# Mutating a nanobody against ribonuclease VapC

The target is bacterial ribonuclease VapC: MMHYVDTSALVKLVSLEAETGAMVAWAQSGVEVATSDISRTELMRAVRRADPALAERARDLLQRLTLITVTADVCDAAGRLDPPELRSLVAIHLSAALQLGDDLESVVTYDERLGAAARLLGIPVSAPG

The starting nanobody, numbered sequentially along its chain: QVQLQESGGGLVQAGGSLRLSCAASGSFSRIEFVGWYRQAPGKEREQVAGIDDIGNTLYADSVKGRFTISRDNDTVYLQMNSLKPEDTAVYYCAAYEFSSSRGKLVYQYWGQGTQVTVSS

Folding the sequences together gives this model.
């Protein structure tokens, strides 16, 4: 019973934002959380642009997550995802989430395009708020 | 385990001020975020203000310009000015830290709450 979180959701646990309280309550409820290796890149770059003092918190968070390896198979599957307008990093997040198979309970994201694509595949989507 | 204790609530006349305190057993050194929340009778709990360990703050629109959150080593404060009857609620502090074990991502801690009543 795994929940895939993308970078837009992870940022709420690192940077103090309006949605942080809701993300904390959701994460505290005992859910198991996964993300992909692309989140190492995305989260750190977002933090460095916003407030470099948050870098240690971002690293601490990433160390606590199940990180799905972005393999050639994940990339190939991402390249085939609908709709063809999905941006590459969004498609990689969704492809990585699908690697969880039957263990995937939901996708947690504030990115509208990732959420819409996941819903088209019948995957429950949440943005705690 | 962190335990939180609120203090400073009470009865105050509209336009008045109160200062709430949230003390932690131990220190806030591992705490990523501390927030103040409130719950009026028959309403859902809502976030009022928050502060992180590097000094970033946020406020609900309904309290901006009137409330100020601040912290020192072991205590987080909420200075509430220009109080209105609509501010009447039980006020809770809450904090979270990243989990170091057991498959949970975070631990969240709540205080017991302190009543604030603003009379006309």

Every gain, loss and neutral effect described here is a computational estimate, as is every structure; none is measured.

## D53→G, I54→V and S99→L

These mutations in the binder are expected to lower affinity for the target. In CDR2, D53 forms a salt bridge with target R57 that glycine cannot replace, and the bridge from neighboring D52 also disappears. V54 still packs against target L54 and adds A53, while in CDR3, L99 loses the serine's backbone hydrogen bond to target R64. The lost polar contacts probably explain the decline. The starting sequence remains the working design.

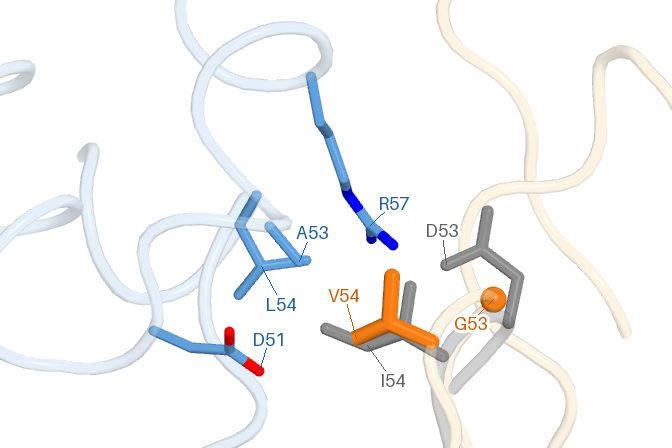
Binder I54→V and D53→G, with old side chains in gray, new ones in orange, and target D51, A53, L54 and R57 in blue. Each close-up shows one of several predicted models, with close polar atoms joined by dashes; the description keeps to bonds found in a majority of the models.

## D52→W and S99→Q

The prediction for this pair is much worse. Tryptophan replaces a small acid that pairs with target R57, and glutamine lengthens the residue whose backbone bonds to target R64. The mutant cannot be placed reliably on the target, so lost charge and added bulk are only suspected causes.

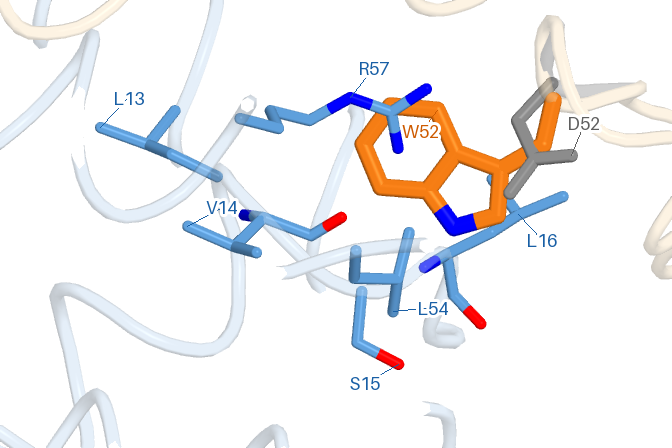
Binder D52→W, overlaid on the working design's pose near target L13, L16, L54 and R57.

## T57→D, Y96→D and Y107→F

This mutant is flagged for a possible loss of predicted affinity. Binder Y96 hydrogen-bonds to the backbone of target L13 and rests against T20 and V24; aspartate keeps only the V24 contact. Binder F98 also loses its packing against target R57 and L61, and D52 loses its salt bridge. Since binder positions 57 and 107 contribute little contact, the charge placed beside a nonpolar patch at 96 is the leading suspect.

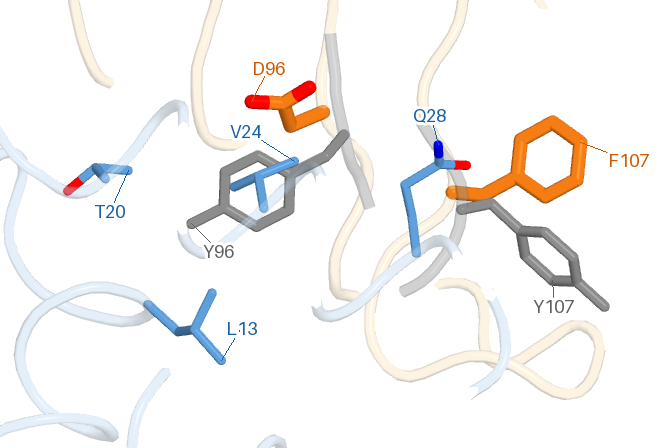
Binder Y96→D and Y107→F with target L13, T20, V24 and Q28.

## D53→V and F98→R

Together, these mutations are expected to lower affinity sharply, and no dependable pose emerges. Binder F98 normally lies against target L13, R57, D60, L61 and R64. An arginine there would plausibly be repelled by the target's arginines, just as valine removes an acidic partner of R57.

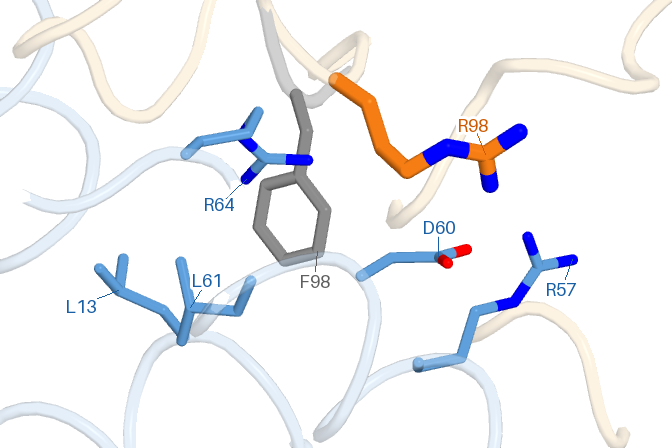
Binder F98→R with target L13, R57, D60, L61 and R64.

## D53→N, Y96→G and L105→Y

The computed verdict is far worse, with the binding geometry unresolved. Asparagine removes a charge facing target R57, and glycine deletes the ring lying on target T20 and V24. Binder L105 sits among target L13, A27, L61 and L65, a hydrophobic patch that may not accommodate tyrosine. Any of these changes could be responsible.

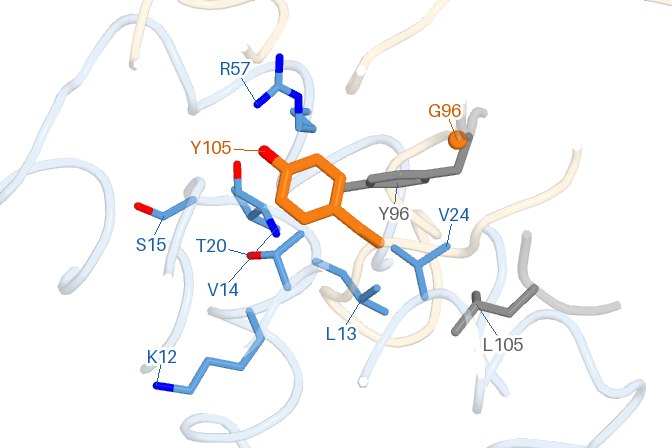
Binder L105→Y and Y96→G, overlaid on the working design's pose near target L13, T20, V24 and R57.

## I54→L and S100→D

The prediction flags a possible large affinity loss for this pair. The new leucine keeps contact with target L54 and adds A53. Around target R64, backbone hydrogen bonding shifts from binder S99 to D100 and K104, and F98 no longer packs there. Binder E32 also loses its salt bridge to target R57. This mixture of gains and losses does not clearly explain so large a drop.

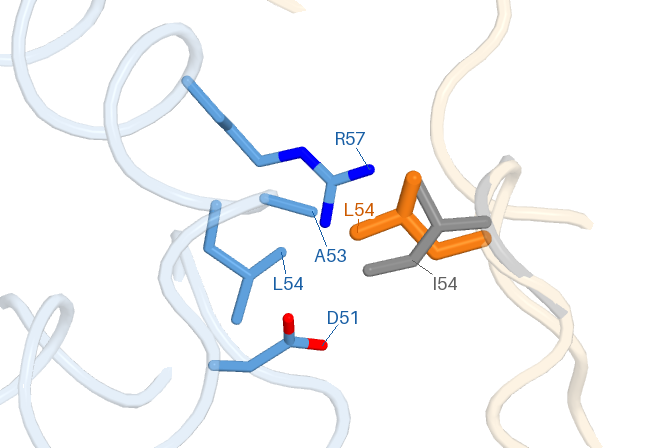
Binder I54→L with target D51, A53, L54 and R57.

## L58→E, F98→I and Y107→W

These mutations are expected to weaken binding greatly. Binder L58 covers target L16, E17 and A18, so a glutamate there could be repelled by E17. Isoleucine at 98 lacks the broad ring that spans the target helix from R57 to R64. Without a trustworthy pose, both explanations remain tentative.

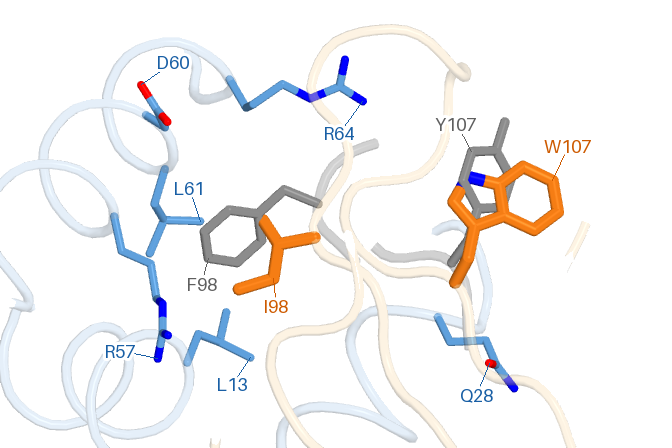
Binder F98→I and Y107→W with target L13, Q28, R57, L61 and R64.

## G50→F, D52→W and L58→M

Here the predicted call is far worse, and the mutant has no well-defined placement. Large rings replace small binder residues near target L16 and R57, removing the charge of D52 and perhaps crowding the interface. Both mutants carrying D52→W fare poorly, although neither tests it alone.

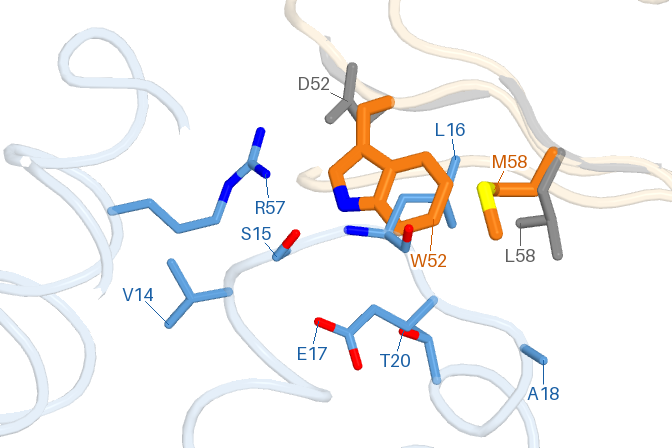
Binder D52→W and L58→M, overlaid on the working design's pose near target L16, E17, A18 and R57.

## T57→K, F98→Y and V106→Y

This combination is flagged for a possible steep fall in computed affinity. Y98 retains only target R64 from the phenylalanine's contacts. Y106 gives up the valine's contacts with target A27 and Q28 and reaches L13, packing on it and bonding to its backbone, while binder L105 loses L13. The larger side chains appear to disturb how CDR3 sits, at a cost that new hydrogen bonds do not repay.

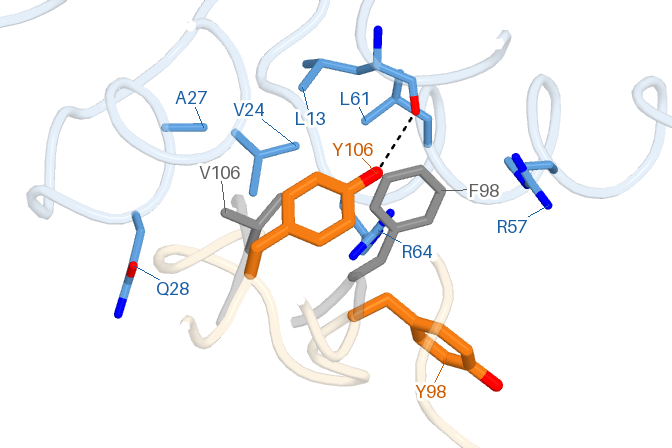
Binder V106→Y and F98→Y with target L13, V24, A27, Q28, R57, L61 and R64.

## I51→T, I54→R and S99→Y

These changes are expected to reduce affinity substantially. Y99 packs along target R57, D60, L61 and R64 and bonds to the R57 backbone. However, binder F98 loses target R64, binder E32 and D52 lose their salt bridges, and R54 only grazes target L54. The tyrosine may be competing for surface its neighbors already use, so judge a new contact together with what disappears around it.

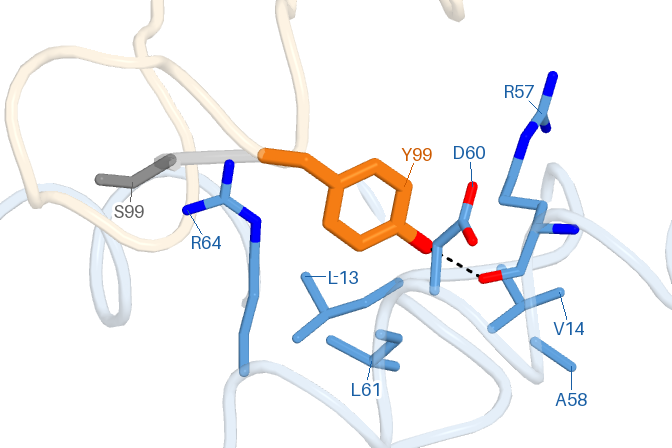
Binder S99→Y with target R57, D60, L61 and R64.

## L58→M and Y96→I

The modelled outcome is much worse, with a pose too uncertain to read. Isoleucine has neither the reach nor the hydroxyl of binder Y96, which bonds to the target L13 backbone. Methionine may also fit less well than leucine over target L16, E17 and A18.

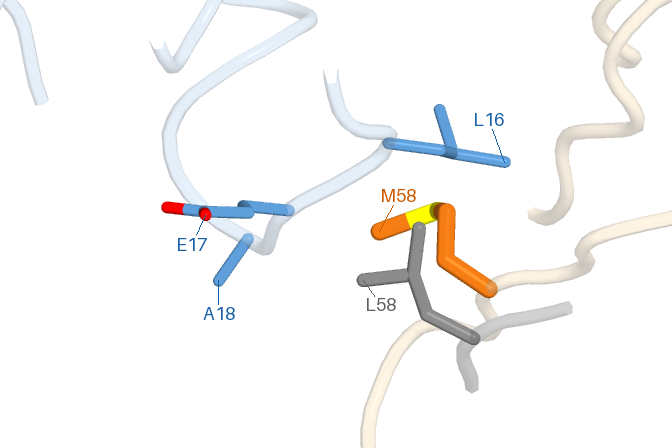
Binder L58→M with target L16, E17 and A18.

## N56→H and R102→P

This pair is flagged for a possible gain in predicted affinity. Where N56 only brushes the target, H56 hydrogen-bonds to target D51 and packs against D51 and L54. Binder D52 adds packing on target R57, though F98 loses target L13. Position 102 makes no stable contact before or after, but proline might stiffen CDR3. Either mutation could be helping, and both enter the working design.

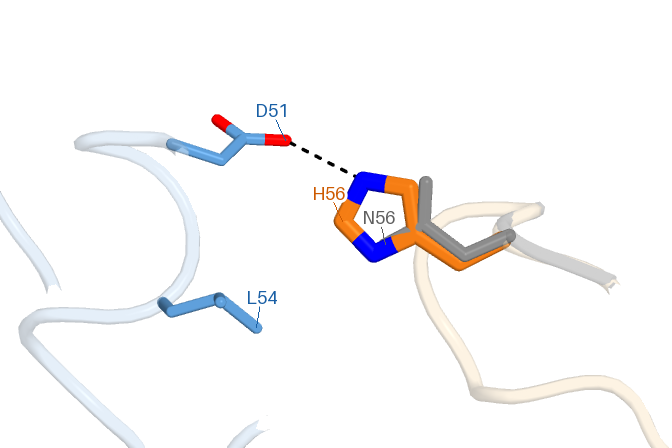
Binder N56→H with target D51 and L54.

## L58→V and Y96→N

In the updated binder, these mutations are expected to lower affinity markedly. V58 keeps target L16 but loses E17 and A18, while N96 keeps target V24 but loses the bond to the L13 backbone. Binder F98 also loses target D60. The shorter side chains probably cover this surface too thinly, and neither is kept.

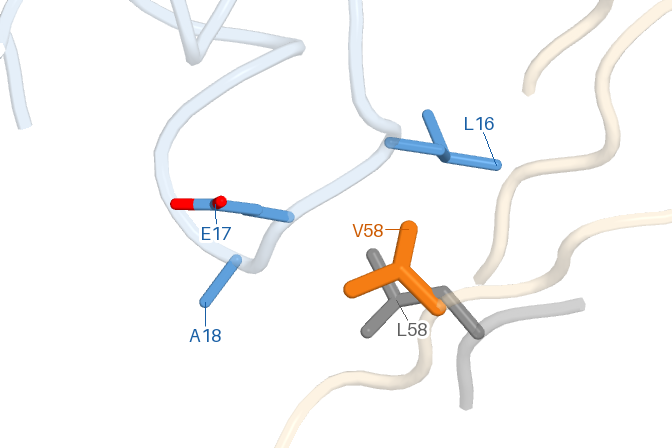
Binder L58→V with target L16, E17 and A18.

## F33→V, T57→I and Y107→N

The predicted call on this mutant is better. Binder V33 packs against target L16 as phenylalanine does, and positions 57 and 107 stay at the fringe of the interface. Binder Y96 regains target T20, while L58 loses target A18. These small shifts do not explain the improvement. All three mutations join the working design.

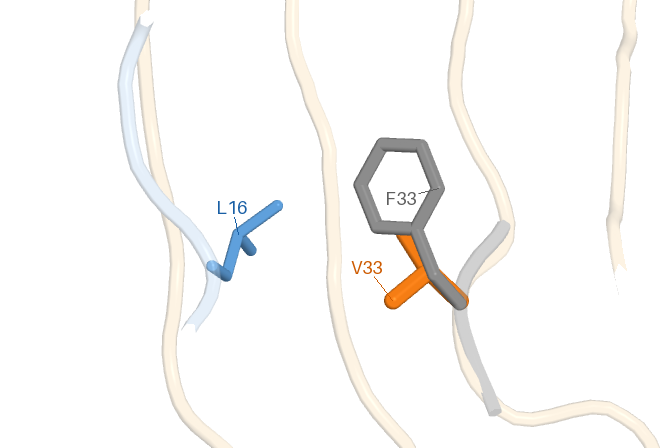
Binder F33→V with target L16.

## I54→F, Y96→H and V106→I

The prediction suggests that this set may leave affinity about unchanged. F54 adds contact with target R57, and I106 with target L13. H96 keeps target V24 but loses T20 and the hydrogen bond to L13. Gains may offset losses, which suggests that the tyrosine's bond is not indispensable. The working design stays as it is.

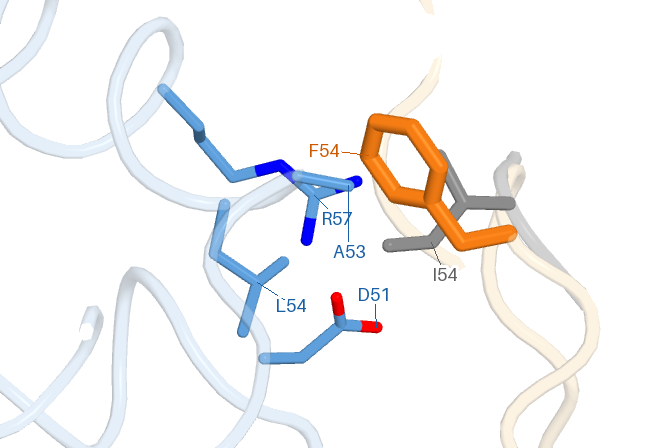
Binder I54→F with target D51, A53, L54 and R57.

## F28→T, E32→L and G103→S

These mutations in the binder are expected to raise affinity. Binder E32 forms a salt bridge with target R57 but also lies near the negative charge of target D60. Leucine keeps the packing on R57 without that repulsion, which may be worth more than the bridge. T28 makes no lasting contact, S103 only skims the target, and binder K104 gains packing on target G30. The individual effects cannot be separated, and all three mutations are carried forward.

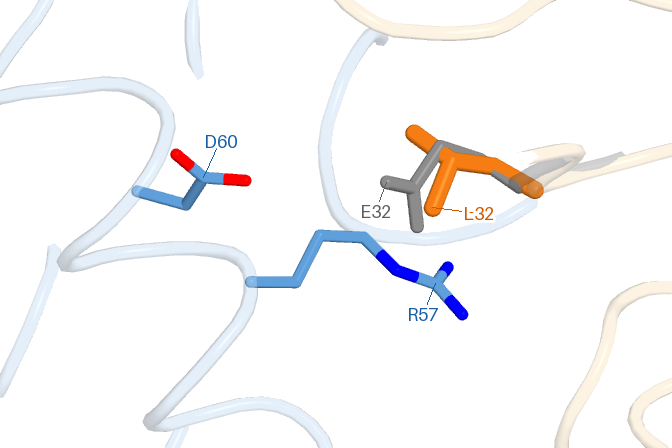
Binder E32→L with target R57 and D60.

## The resulting design

The best design overall carries F28→T, E32→L, F33→V, N56→H, T57→I, R102→P, G103→S and Y107→N. It is predicted to be far better than the start, and its interface is modelled with confidence, although the H56 bond to target D51 is no longer among its steady contacts.

Its sequence: QVQLQESGGGLVQAGGSLRLSCAASGSTSRILVVGWYRQAPGKEREQVAGIDDIGHILYADSVKGRFTISRDNDTVYLQMNSLKPEDTAVYYCAAYEFSSSPSKLVNQYWGQGTQVTVSS

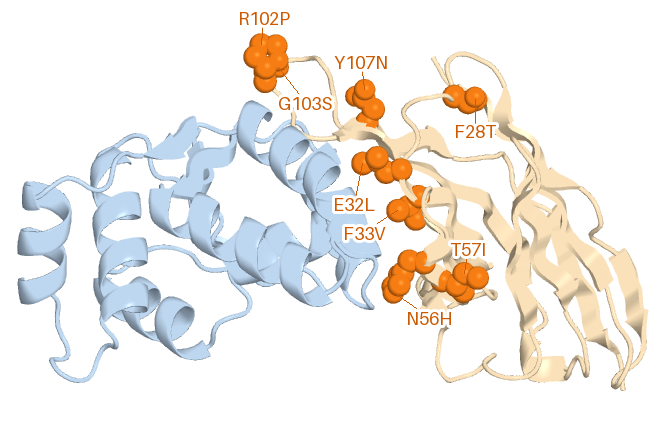
The whole final complex, with the target in pale blue, the binder in pale orange, and side chains that differ from the start as orange spheres.

## What this target wants from a binder

In CDR2, the predictions favor aspartates at binder positions 52 and 53 to pair with target R57. They also favor a hydrophobic residue at 54 against target A53 and L54, and leucine at 58 over target L16 and E17. In CDR1, they favor a design with nonpolar side chains at 32 and 33, against target R57 and L16 respectively.

In CDR3, the favored arrangement puts F98 along the target helix from R57 to R64, with the backbone of a small S99 bonded to R64. Binder L105 occupies the hydrophobic patch around target L13, L61 and L65, while V106 and Q108 cover target V24 and Q28. Position 96 appears to prefer a ring, with tyrosine retained and histidine tolerated in one combination.

The predictions disfavor mutants that remove the CDR2 acids, put tryptophan at 52, replace L58, F98 or S99, or take the ring away from 96. Because every mutant combines changes, these preferences are inferences. The predicted gains all come from keeping this core and adjusting the residues around it.